# Recognising a charged surface on arsenate reductase

A protein surface rich in lysine and arginine poses a problem of exchange. Its charged groups are well solvated, and a binder that displaces their water must offer suitable partners in return. The target here, a glutaredoxin-dependent arsenate reductase from Gammaproteobacteria, presented such groups beside less polar stretches of loop and helix. The binder was an antibody Fv. All structures and binding changes described here are predictions of a computational model, not experimental observations.

Target sequence: MWTIYYNGDCSKSRAAREFLISNGIEFTTVNYLEGMLTADDIQALYTLIGGDLDAMVRTGEDEFKVIEGSWHSLSAPEKFIFIAENPRVLQRPIVSNGKKAVIARPTADLIAALID

Starting antibody: VH: QVQLPESGPRLVKPSETLSLTCSVSGESISNDYFDWTWIRQHPGKGLEWIGNIDFDGDRDYSPSLKTRLTISIDTSKNQFYLRLNSATAADTAVYYCARFHFGYGGGKLDPGRFHVWGQGTTVTVSS VL: DIVMTQSPLSLPVTPGEPASISCRSSQSLEFSKGYTALDWYLQKPGQSPQLLIYLVSNRASGVPDRFSGSGSGTYFTLKISRVEAEDVGVYYCMQGLQIPLTFGQGTKVEIK

Here is the predicted structure of the unmutated complex.
């Protein structure tokens, strides 16, 4: 099952969605800013991406700046909780095929890694 | 034809802010498939990517510069900007603006590249 | 950060002779089977960089067929089959796989 973690105000999210459509891939959309992701969901994404939690955060968001000084001292579970409670800090878009996931930045064409 | 002239002060004093403008002509800055990018070239060294911004204001910054760096965009003026605070001599370089064009998924895989570059402007940081 | 390392850094050439530049990345640039995010740029004297080769081996529009690119994984080569005087300048490889986007140090090609 393919899933896109999507923000319609982000041009890269829109490009990733177009990549999936143009390649005939059926997918589910998660509008993650609507508060639907749990800490367990973030942990699952972390595993699917290959275990790079720092790549999953947007350090320029106001919510992240509150915790920036202590971020590296937090445990992984504490970081998952923080991202779930502050979904604006999640890096996007994320595309998963159910076995692996990629952050489709700088380009949507990185999603091709999931097709093979 | 698309052009990306850079403008701004050529001499900046240490500790002051380096500010540059890229004026996009020949096309709209508002495009889903472009990142608007600053790249610099130090004397006797190669090219260094500084950061980018898309027309929605979404940014990526070089980790080495991000604490001092602001890239902004004004779509009504068809311009984007570089501000680098607390300038030092190490910031002396030729500064280029460039258009990064994503490949989009029309069945061809293309992670994108810099097709269009400005002419470059030399900024010297010196007392 | 993906480190891009070019060799040689200076390449004096005689017109009519072949030239070869190598580029090595600190990690694989393959993002899908058969697709690798490696480009080459040329900066001629007094000019801005211009795209030369994209996705390892594809010539950009208007680039003469004496330019060719090859390689895979972490090692890439740009070749000029017969150097012409207009080919002088600094050649850069670039990876397009991850932010920050990174360039090699440059190879200065000049007529000896």
């Amino acid at each position: 099952m393919w899933t896109i973690y999507y923000n319609g105000d982000c041009s890269k999210s829109r490009a990733a969605r177009e990549f999936l459509i143009s390649n005939g891939i059926e997918f589910t959309t998660v509008n993650y800013l609507e508060g639907m992701l749990t800490a367990d969901d973030i942990q699952a994404l972390y595993t699917l991406i290959g275990g790079d939690l720092d790549a999953m955060v947007r350090t320029g968001e106001d919510e992240f700046k509150v915790i920036e000084g202590s971020w590296h001292s937090l445990s992984a579970p504490e970081k998952f909780i923080f991202i779930a409670e502050n979904p604006r800090v999640l890096q996007r878009p994320i595309v998963s095929n159910g076995k692996k996931a990629v952050i489709a930045r700088p380009t949507a064409d990185l999603i091709a890694a999931l097709i093979d | 034809q698309v052009q990306l002239p850079e403008s701004g002060p050529r001499l900046v004093k240490p500790s002051e802010t380096l500010s540059l403008t890229c004026s996009v002509s020949g096309e709209s800055i508002s495009n889903d498939y472009f990142d608007w990018t600053w790249i610099r070239q130090h004397p006797g060294k190669g090219l260094e990517w500084i950061g980018n911004i898309d027309f929605d204001g979404d940014r990526d910054y070089s980790p080495s510069l991000k604490t001092r760096l602001t890239i902004s965009i004004d779509t009504s003026k068809n311009q984007f900007y570089l501000r680098l605070n607390s300038a030092t001599a190490a910031d002396t370089a030729v500064y280029y603006c460039a258009r990064f064009h994503f490949g989009y998924g029309g069945g061809k895989l293309d992670p994108g590249r810099f097709h269009v570059w400005g002419q470059g402007t030399t900024v010297t940081v010196s007392s | 950060d993906i480190v891009m390392t070019q060799s040689p850094l200076s390449l004096p050439v005689t017109p009519g002779e072949p030239a070869s530049i190598s580029c090595r990345s600190s990690q694989s640039l393959e993002f899908s089977k058969g697709y690798t995010a490696l480009d080459w740029y040329l900066q001629k004297p007094g000019q801005s960089p211009q795209l030369l080769i994209y996705l390892v081996s594809n010539r950009a529009s208007g680039v003469p067929d004496r330019f060719s690119g090859s390689g895979s994984g972490t090692y890439f080569t740009l070749k000029i089959s017969r150097v012409e005087a207009e080919d002088v300048g600094v050649y850069y490889c670039m990876q397009g796989l991850q932010i920050p986007l990174t360039f090699g140090q440059g190879t200065k090609v000049e007529i000896k």

Residues are numbered sequentially along each chain, without an antibody numbering scheme. Each mutant was made from, and compared with, the parent sequence, meaning the best design up to that point.

## 1. Heavy Tyr33→Trp + heavy Asp58→Tyr

Heavy Tyr33, in CDR-H1, grazed target Glu18, while heavy Asp58, in CDR-H2, formed salt bridges with target Arg58, Arg92 and Arg105. Predicted binding was about the same, and neither substitution was kept.

The tryptophan rested against target Ala15. The new tyrosine lay against target Arg58 and Arg92, hydrogen-bonding to the latter, while heavy Leu109 and Asp110 lost contacts. Aromatic packing may have compensated for the missing charge, but the two substitutions could not be judged separately.

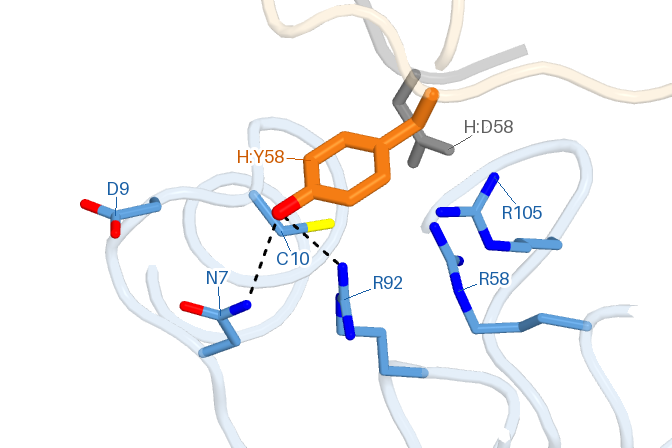
Heavy Asp58→Tyr near target Arg58, Arg92 and Arg105, with the old side chain gray, the new one orange and target residues blue. These views use one predicted model apiece and draw its polar contacts as dashes; the text follows the consensus of the predictions, so the two can differ.

## 2. Heavy Asp58→Gly

This substitution removed the side chain that bridged target Arg58, Arg92 and Arg105. The mutant ranked worse and was set aside.

The model could not place the complex reliably. Aspartate and tyrosine could each engage the arginines, whereas glycine probably left them without a partner.

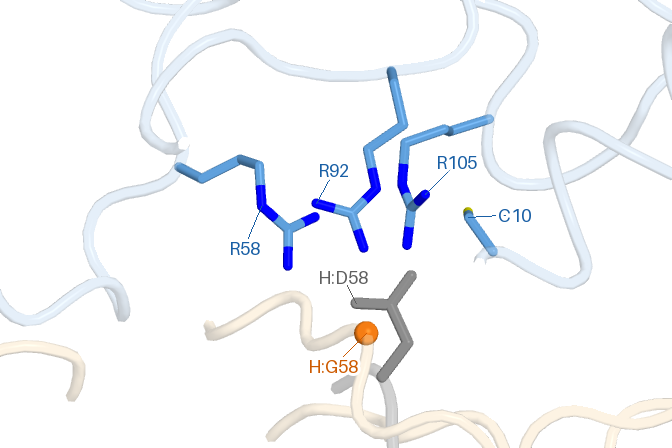
Heavy Asp58→Gly with target Cys10, Arg58, Arg92 and Arg105.

## 3. Light Ser32→Ala

Light Ser32, in CDR-L1, made only marginal contact with target Ala112 and Asp116. Computed binding hardly moved, so serine stayed.

The alanine settled against target Ala112. Such a small nonpolar contact was apparently worth no more than what serine offered.

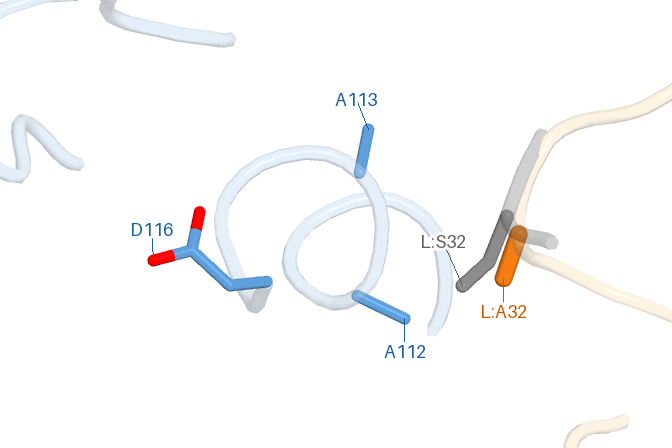
Light Ser32→Ala beside target Ala112, Ala113 and Asp116.

## 4. Light Ser32→Ala + light Ile99→Leu

The same alanine substitution was paired with a change to light Ile99, a CDR-L3 residue resting on target Pro106. The modelled interaction was essentially unchanged, and the parent sequence stood.

Alanine again met target Ala112, and leucine took over the contact with the proline. That ring seemed to accept either aliphatic isomer.

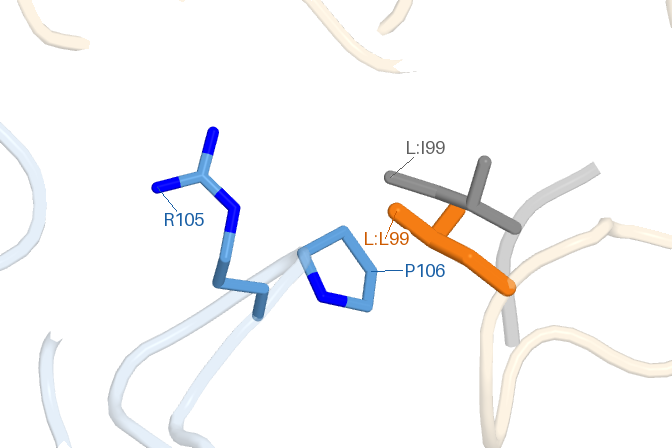
Light Ile99→Leu beside target Arg105 and Pro106.

## 5. Heavy Leu109→Phe

Heavy Leu109, in CDR-H3, lay against target Ala112. Predicted binding was stronger, and this mutant became the parent sequence.

Phenylalanine kept the alanine contact and also reached target Phe19. The larger ring plausibly covered more nonpolar surface across the two helices bearing these residues.

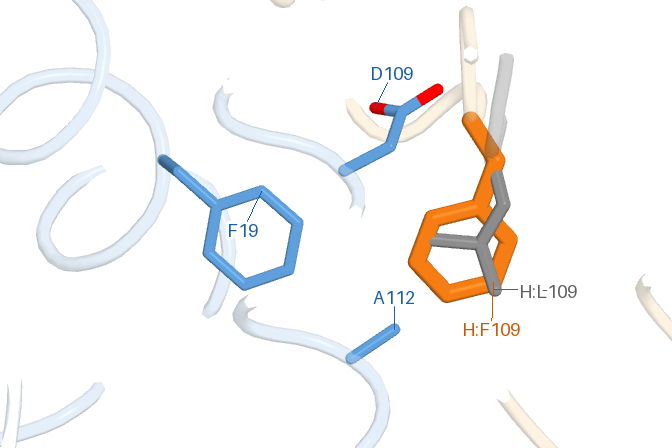
Heavy Leu109→Phe with target Phe19, Asp109 and Ala112.

## 6. Heavy Pro111→Gln + light Leu101→Tyr

Heavy Pro111, in CDR-H3, brushed target Thr107 and Asp109, and light Leu101, in CDR-L3, just reached target Pro106. The pair ranked level with the parent sequence and was not adopted.

Tyrosine leaned on the target proline, but glutamine found no lasting partner. The antibody shifted, so that heavy Asp54 gained a salt bridge to target Arg105 while heavy Asp60 lost its own, and heavy Asp56 parted from target Arg14. The gains and losses may have cancelled.

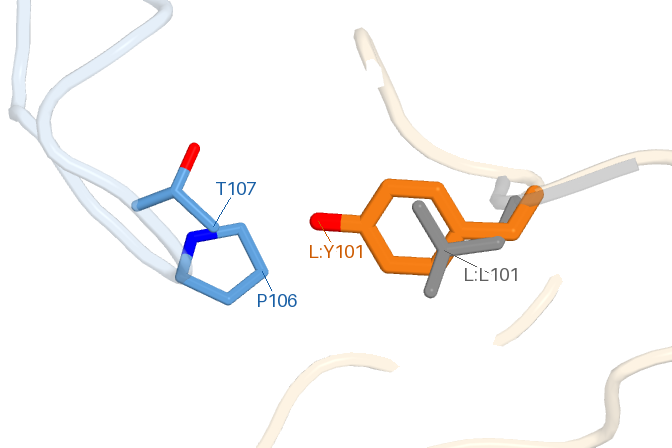
Light Leu101→Tyr near target Pro106 and Thr107, with the old binder laid onto the new pose.

## 7. Heavy Asp56→Ser + heavy Phe102→Leu

Heavy Asp56, in CDR-H2, formed a salt bridge with target Arg14, and heavy Phe102, in CDR-H3, touched target Lys12 and Thr107. Computed binding went up, and both substitutions were carried forward.

In a shifted pose, serine hydrogen-bonded to the backbone of target Asp9, and leucine fitted against target Ser11 and Lys12. Heavy Asp35 and Asp54 gained hydrogen bonds to target Ser11, although heavy Phe109 and Asp110 lost contacts. The smaller side chains may have allowed a closer fit around that serine, but neither was tested alone.

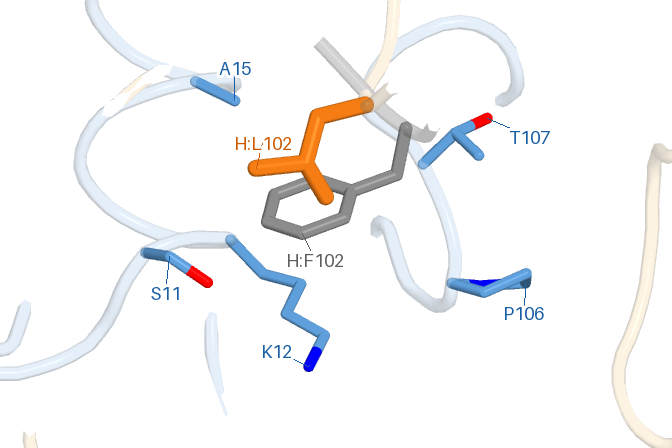
Heavy Phe102→Leu among target Ser11, Lys12, Ala15, Pro106 and Thr107.

## 8. Heavy Phe100→Val

The ring of heavy Phe100, in CDR-H3, covered target Pro106 and Thr107. This mutant came out behind in the prediction and was dropped.

Valine held no persistent contact with the target, probably because it was too short. A new backbone hydrogen bond from heavy Leu102 to target Thr107 did not make up the difference, nor did heavy Asp58 replacing heavy Asp60 as a partner of target Lys12.

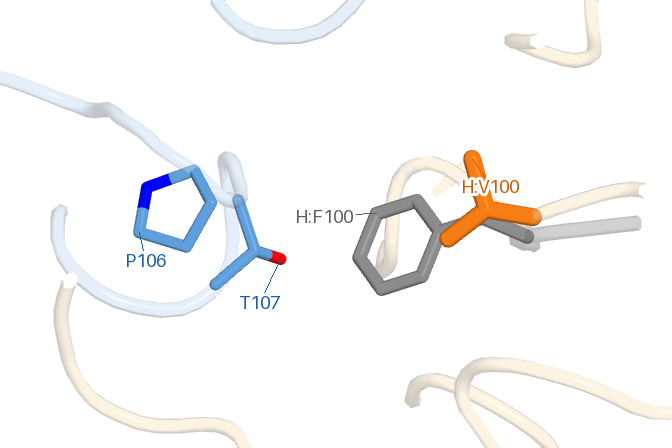
Heavy Phe100→Val beside target Pro106 and Thr107.

## 9. Heavy Asp32→Tyr

Heavy Asp32, in CDR-H1, was salt-bridged to target Arg14. The modelled interaction got weaker, and aspartate was retained.

Tyrosine lay along the arginine but could not balance its charge. The lost ion pair likely outweighed new contacts between heavy Phe109 and target Ala112, and between CDR-L1 and target Leu110 and Ala112.

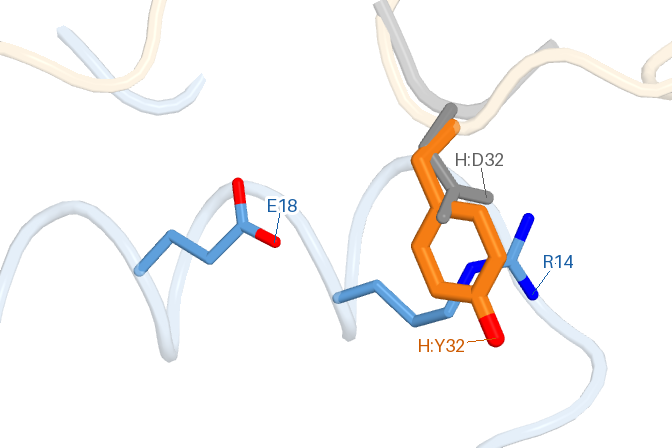
Heavy Asp32→Tyr near target Arg14 and Glu18.

## 10. Heavy Gly105→His

Heavy Gly105, in CDR-H3, only skimmed target Ser22. The mutant ranked better, and histidine entered the parent sequence.

The histidine itself had no stable contact with the target. Elsewhere, heavy Phe109 came to rest on target Asp109 and Ala112, the heavy framework residue Lys66 hydrogen-bonded to target Thr59, and light Leu97 left target Leu110. Replacing a flexible glycine may have reshaped the loop, although the contacts did not establish a cause.

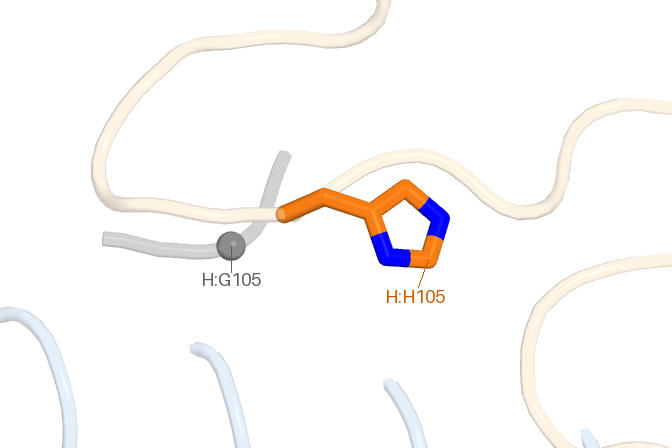
Heavy Gly105→His, with no target residue close enough to be drawn.

## 11. Heavy Asp60→Gln + light Ile99→Ser

Heavy Asp60, in CDR-H2, formed salt bridges with target Lys12 and Arg105, while light Ile99 lay on target Pro106. Predicted binding was far weaker, and both substitutions were discarded.

No dependable model of the complex emerged. The mutant had lost both a negative charge and a nonpolar contact at adjacent target residues, and either loss, or both, could have been responsible.

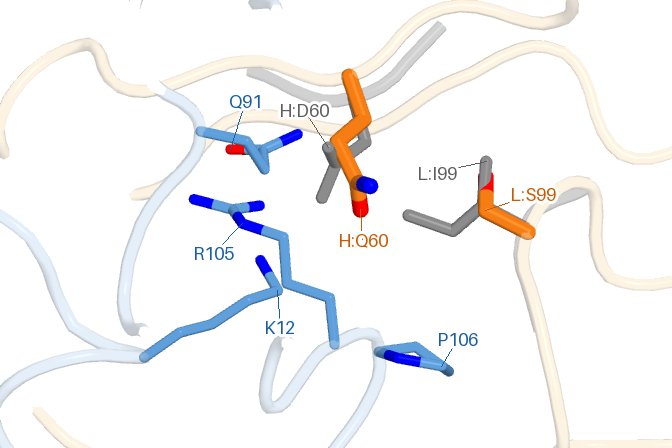
Heavy Asp60→Gln + light Ile99→Ser with target Lys12, Gln91, Arg105 and Pro106.

## 12. Heavy Leu102→Ser + heavy Tyr104→Pro

Within CDR-H3, heavy Leu102 touched target Lys12, and heavy Tyr104 lay against target Phe19 and Ser22 while hydrogen-bonding to target Asn23. Computed binding went down sharply, leaving the parent sequence in place.

Serine made a backbone-to-backbone hydrogen bond with target Ala108, proline kept only the contact with target Phe19, and heavy Phe109 lost target Ala112. Reduced packing, the missing tyrosine hydroxyl and the backbone constraint of proline may all have contributed.

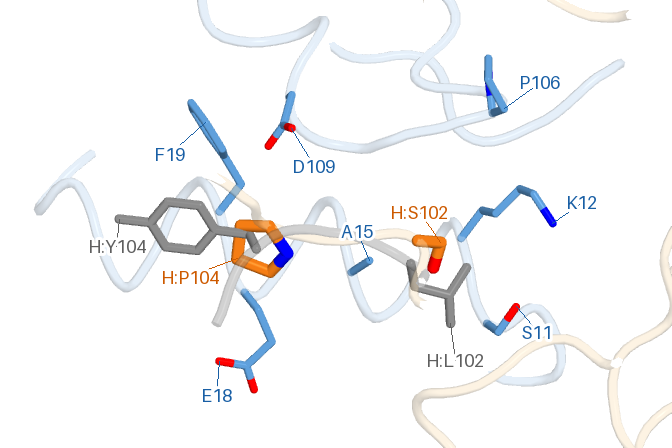
Heavy Leu102→Ser + heavy Tyr104→Pro with target residues including Lys12, Phe19 and Asp109.

## 13. Light Gly96→Ala

Light Gly96, in CDR-L3, lay at the edge of contact with target Pro106. The alanine mutant came out ahead in the prediction and became the parent sequence.

Alanine remained just as peripheral, but heavy Asp54 gained a salt bridge to target Lys12. The methyl group may have steadied the loop or the pairing of the antibody chains; its own contacts did not explain the gain.

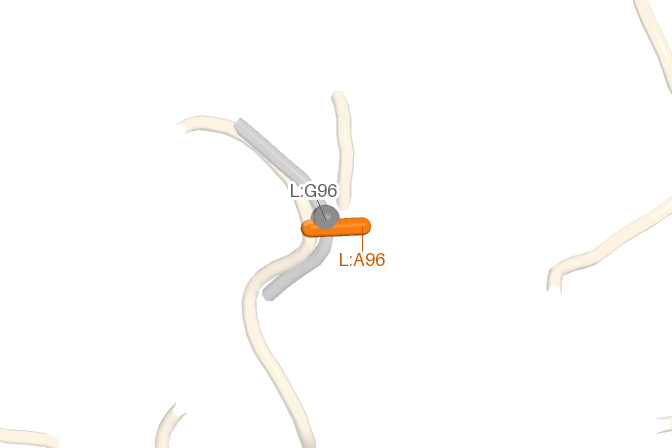
Light Gly96→Ala, with no target residue near enough to be shown.

## 14. Heavy Asp32→Glu

This substitution lengthened the side chain salt-bridged to target Arg14 while preserving its charge. The modelled interaction got much weaker, and the mutant was not kept.

Glutamate made only glancing contact with target Ser11 and Arg14. Heavy Asp54 and Asp58 also lost their salt bridges to target Lys12, although heavy Asp60 gained one. Together with the tyrosine mutant, this suggested that the position needed a negative charge held at the reach of aspartate.

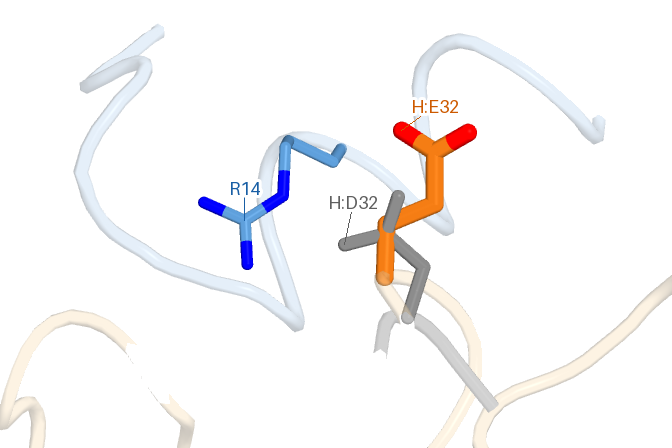
Heavy Asp32→Glu beside target Arg14.

## What the target asked of a binder

The best design was mutant 13, which ranked far better than the starting antibody and had a confidently modelled interface. It carried heavy Asp56→Ser + heavy Phe102→Leu + heavy Gly105→His + heavy Leu109→Phe + light Gly96→Ala.

Final antibody: VH: QVQLPESGPRLVKPSETLSLTCSVSGESISNDYFDWTWIRQHPGKGLEWIGNIDFSGDRDYSPSLKTRLTISIDTSKNQFYLRLNSATAADTAVYYCARFHLGYHGGKFDPGRFHVWGQGTTVTVSS VL: DIVMTQSPLSLPVTPGEPASISCRSSQSLEFSKGYTALDWYLQKPGQSPQLLIYLVSNRASGVPDRFSGSGSGTYFTLKISRVEAEDVGVYYCMQALQIPLTFGQGTKVEIK

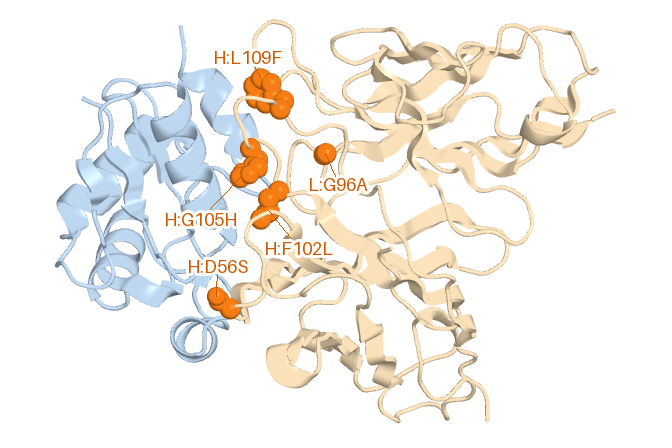
The whole final complex, with the target pale blue, the binder pale orange and side chains that differ from the start as orange spheres.

The predictions favored well-placed carboxylates on the basic part of the site. Heavy Asp32 paired with target Arg14, heavy Asp35 and Asp54 with target Ser11 and Lys12, heavy Asp58 with target Lys12, Arg58, Arg92 and Arg105, and heavy Asp60 with target Arg105. Not every acid was needed, since heavy Asp56 gave way to serine in a favorable pair of substitutions.

Beside this network, the predictions favored substantial nonpolar or aromatic side chains: heavy Phe100 and light Ile99 or leucine on target Pro106, heavy Leu102 on target Ser11 and Lys12, heavy Tyr104 on target Phe19, and heavy Phe109 on target Ala112. Heavy His105 and light Ala96 were preferred to glycine, apparently for indirect reasons.

The changes to avoid, by the same predictions, were lengthening heavy Asp32 or making it aromatic, removing the side chain of heavy Asp58, and shrinking heavy Phe100. Heavy Asp60→Gln + light Ile99→Ser and heavy Leu102→Ser + heavy Tyr104→Pro were strongly disfavored as pairs.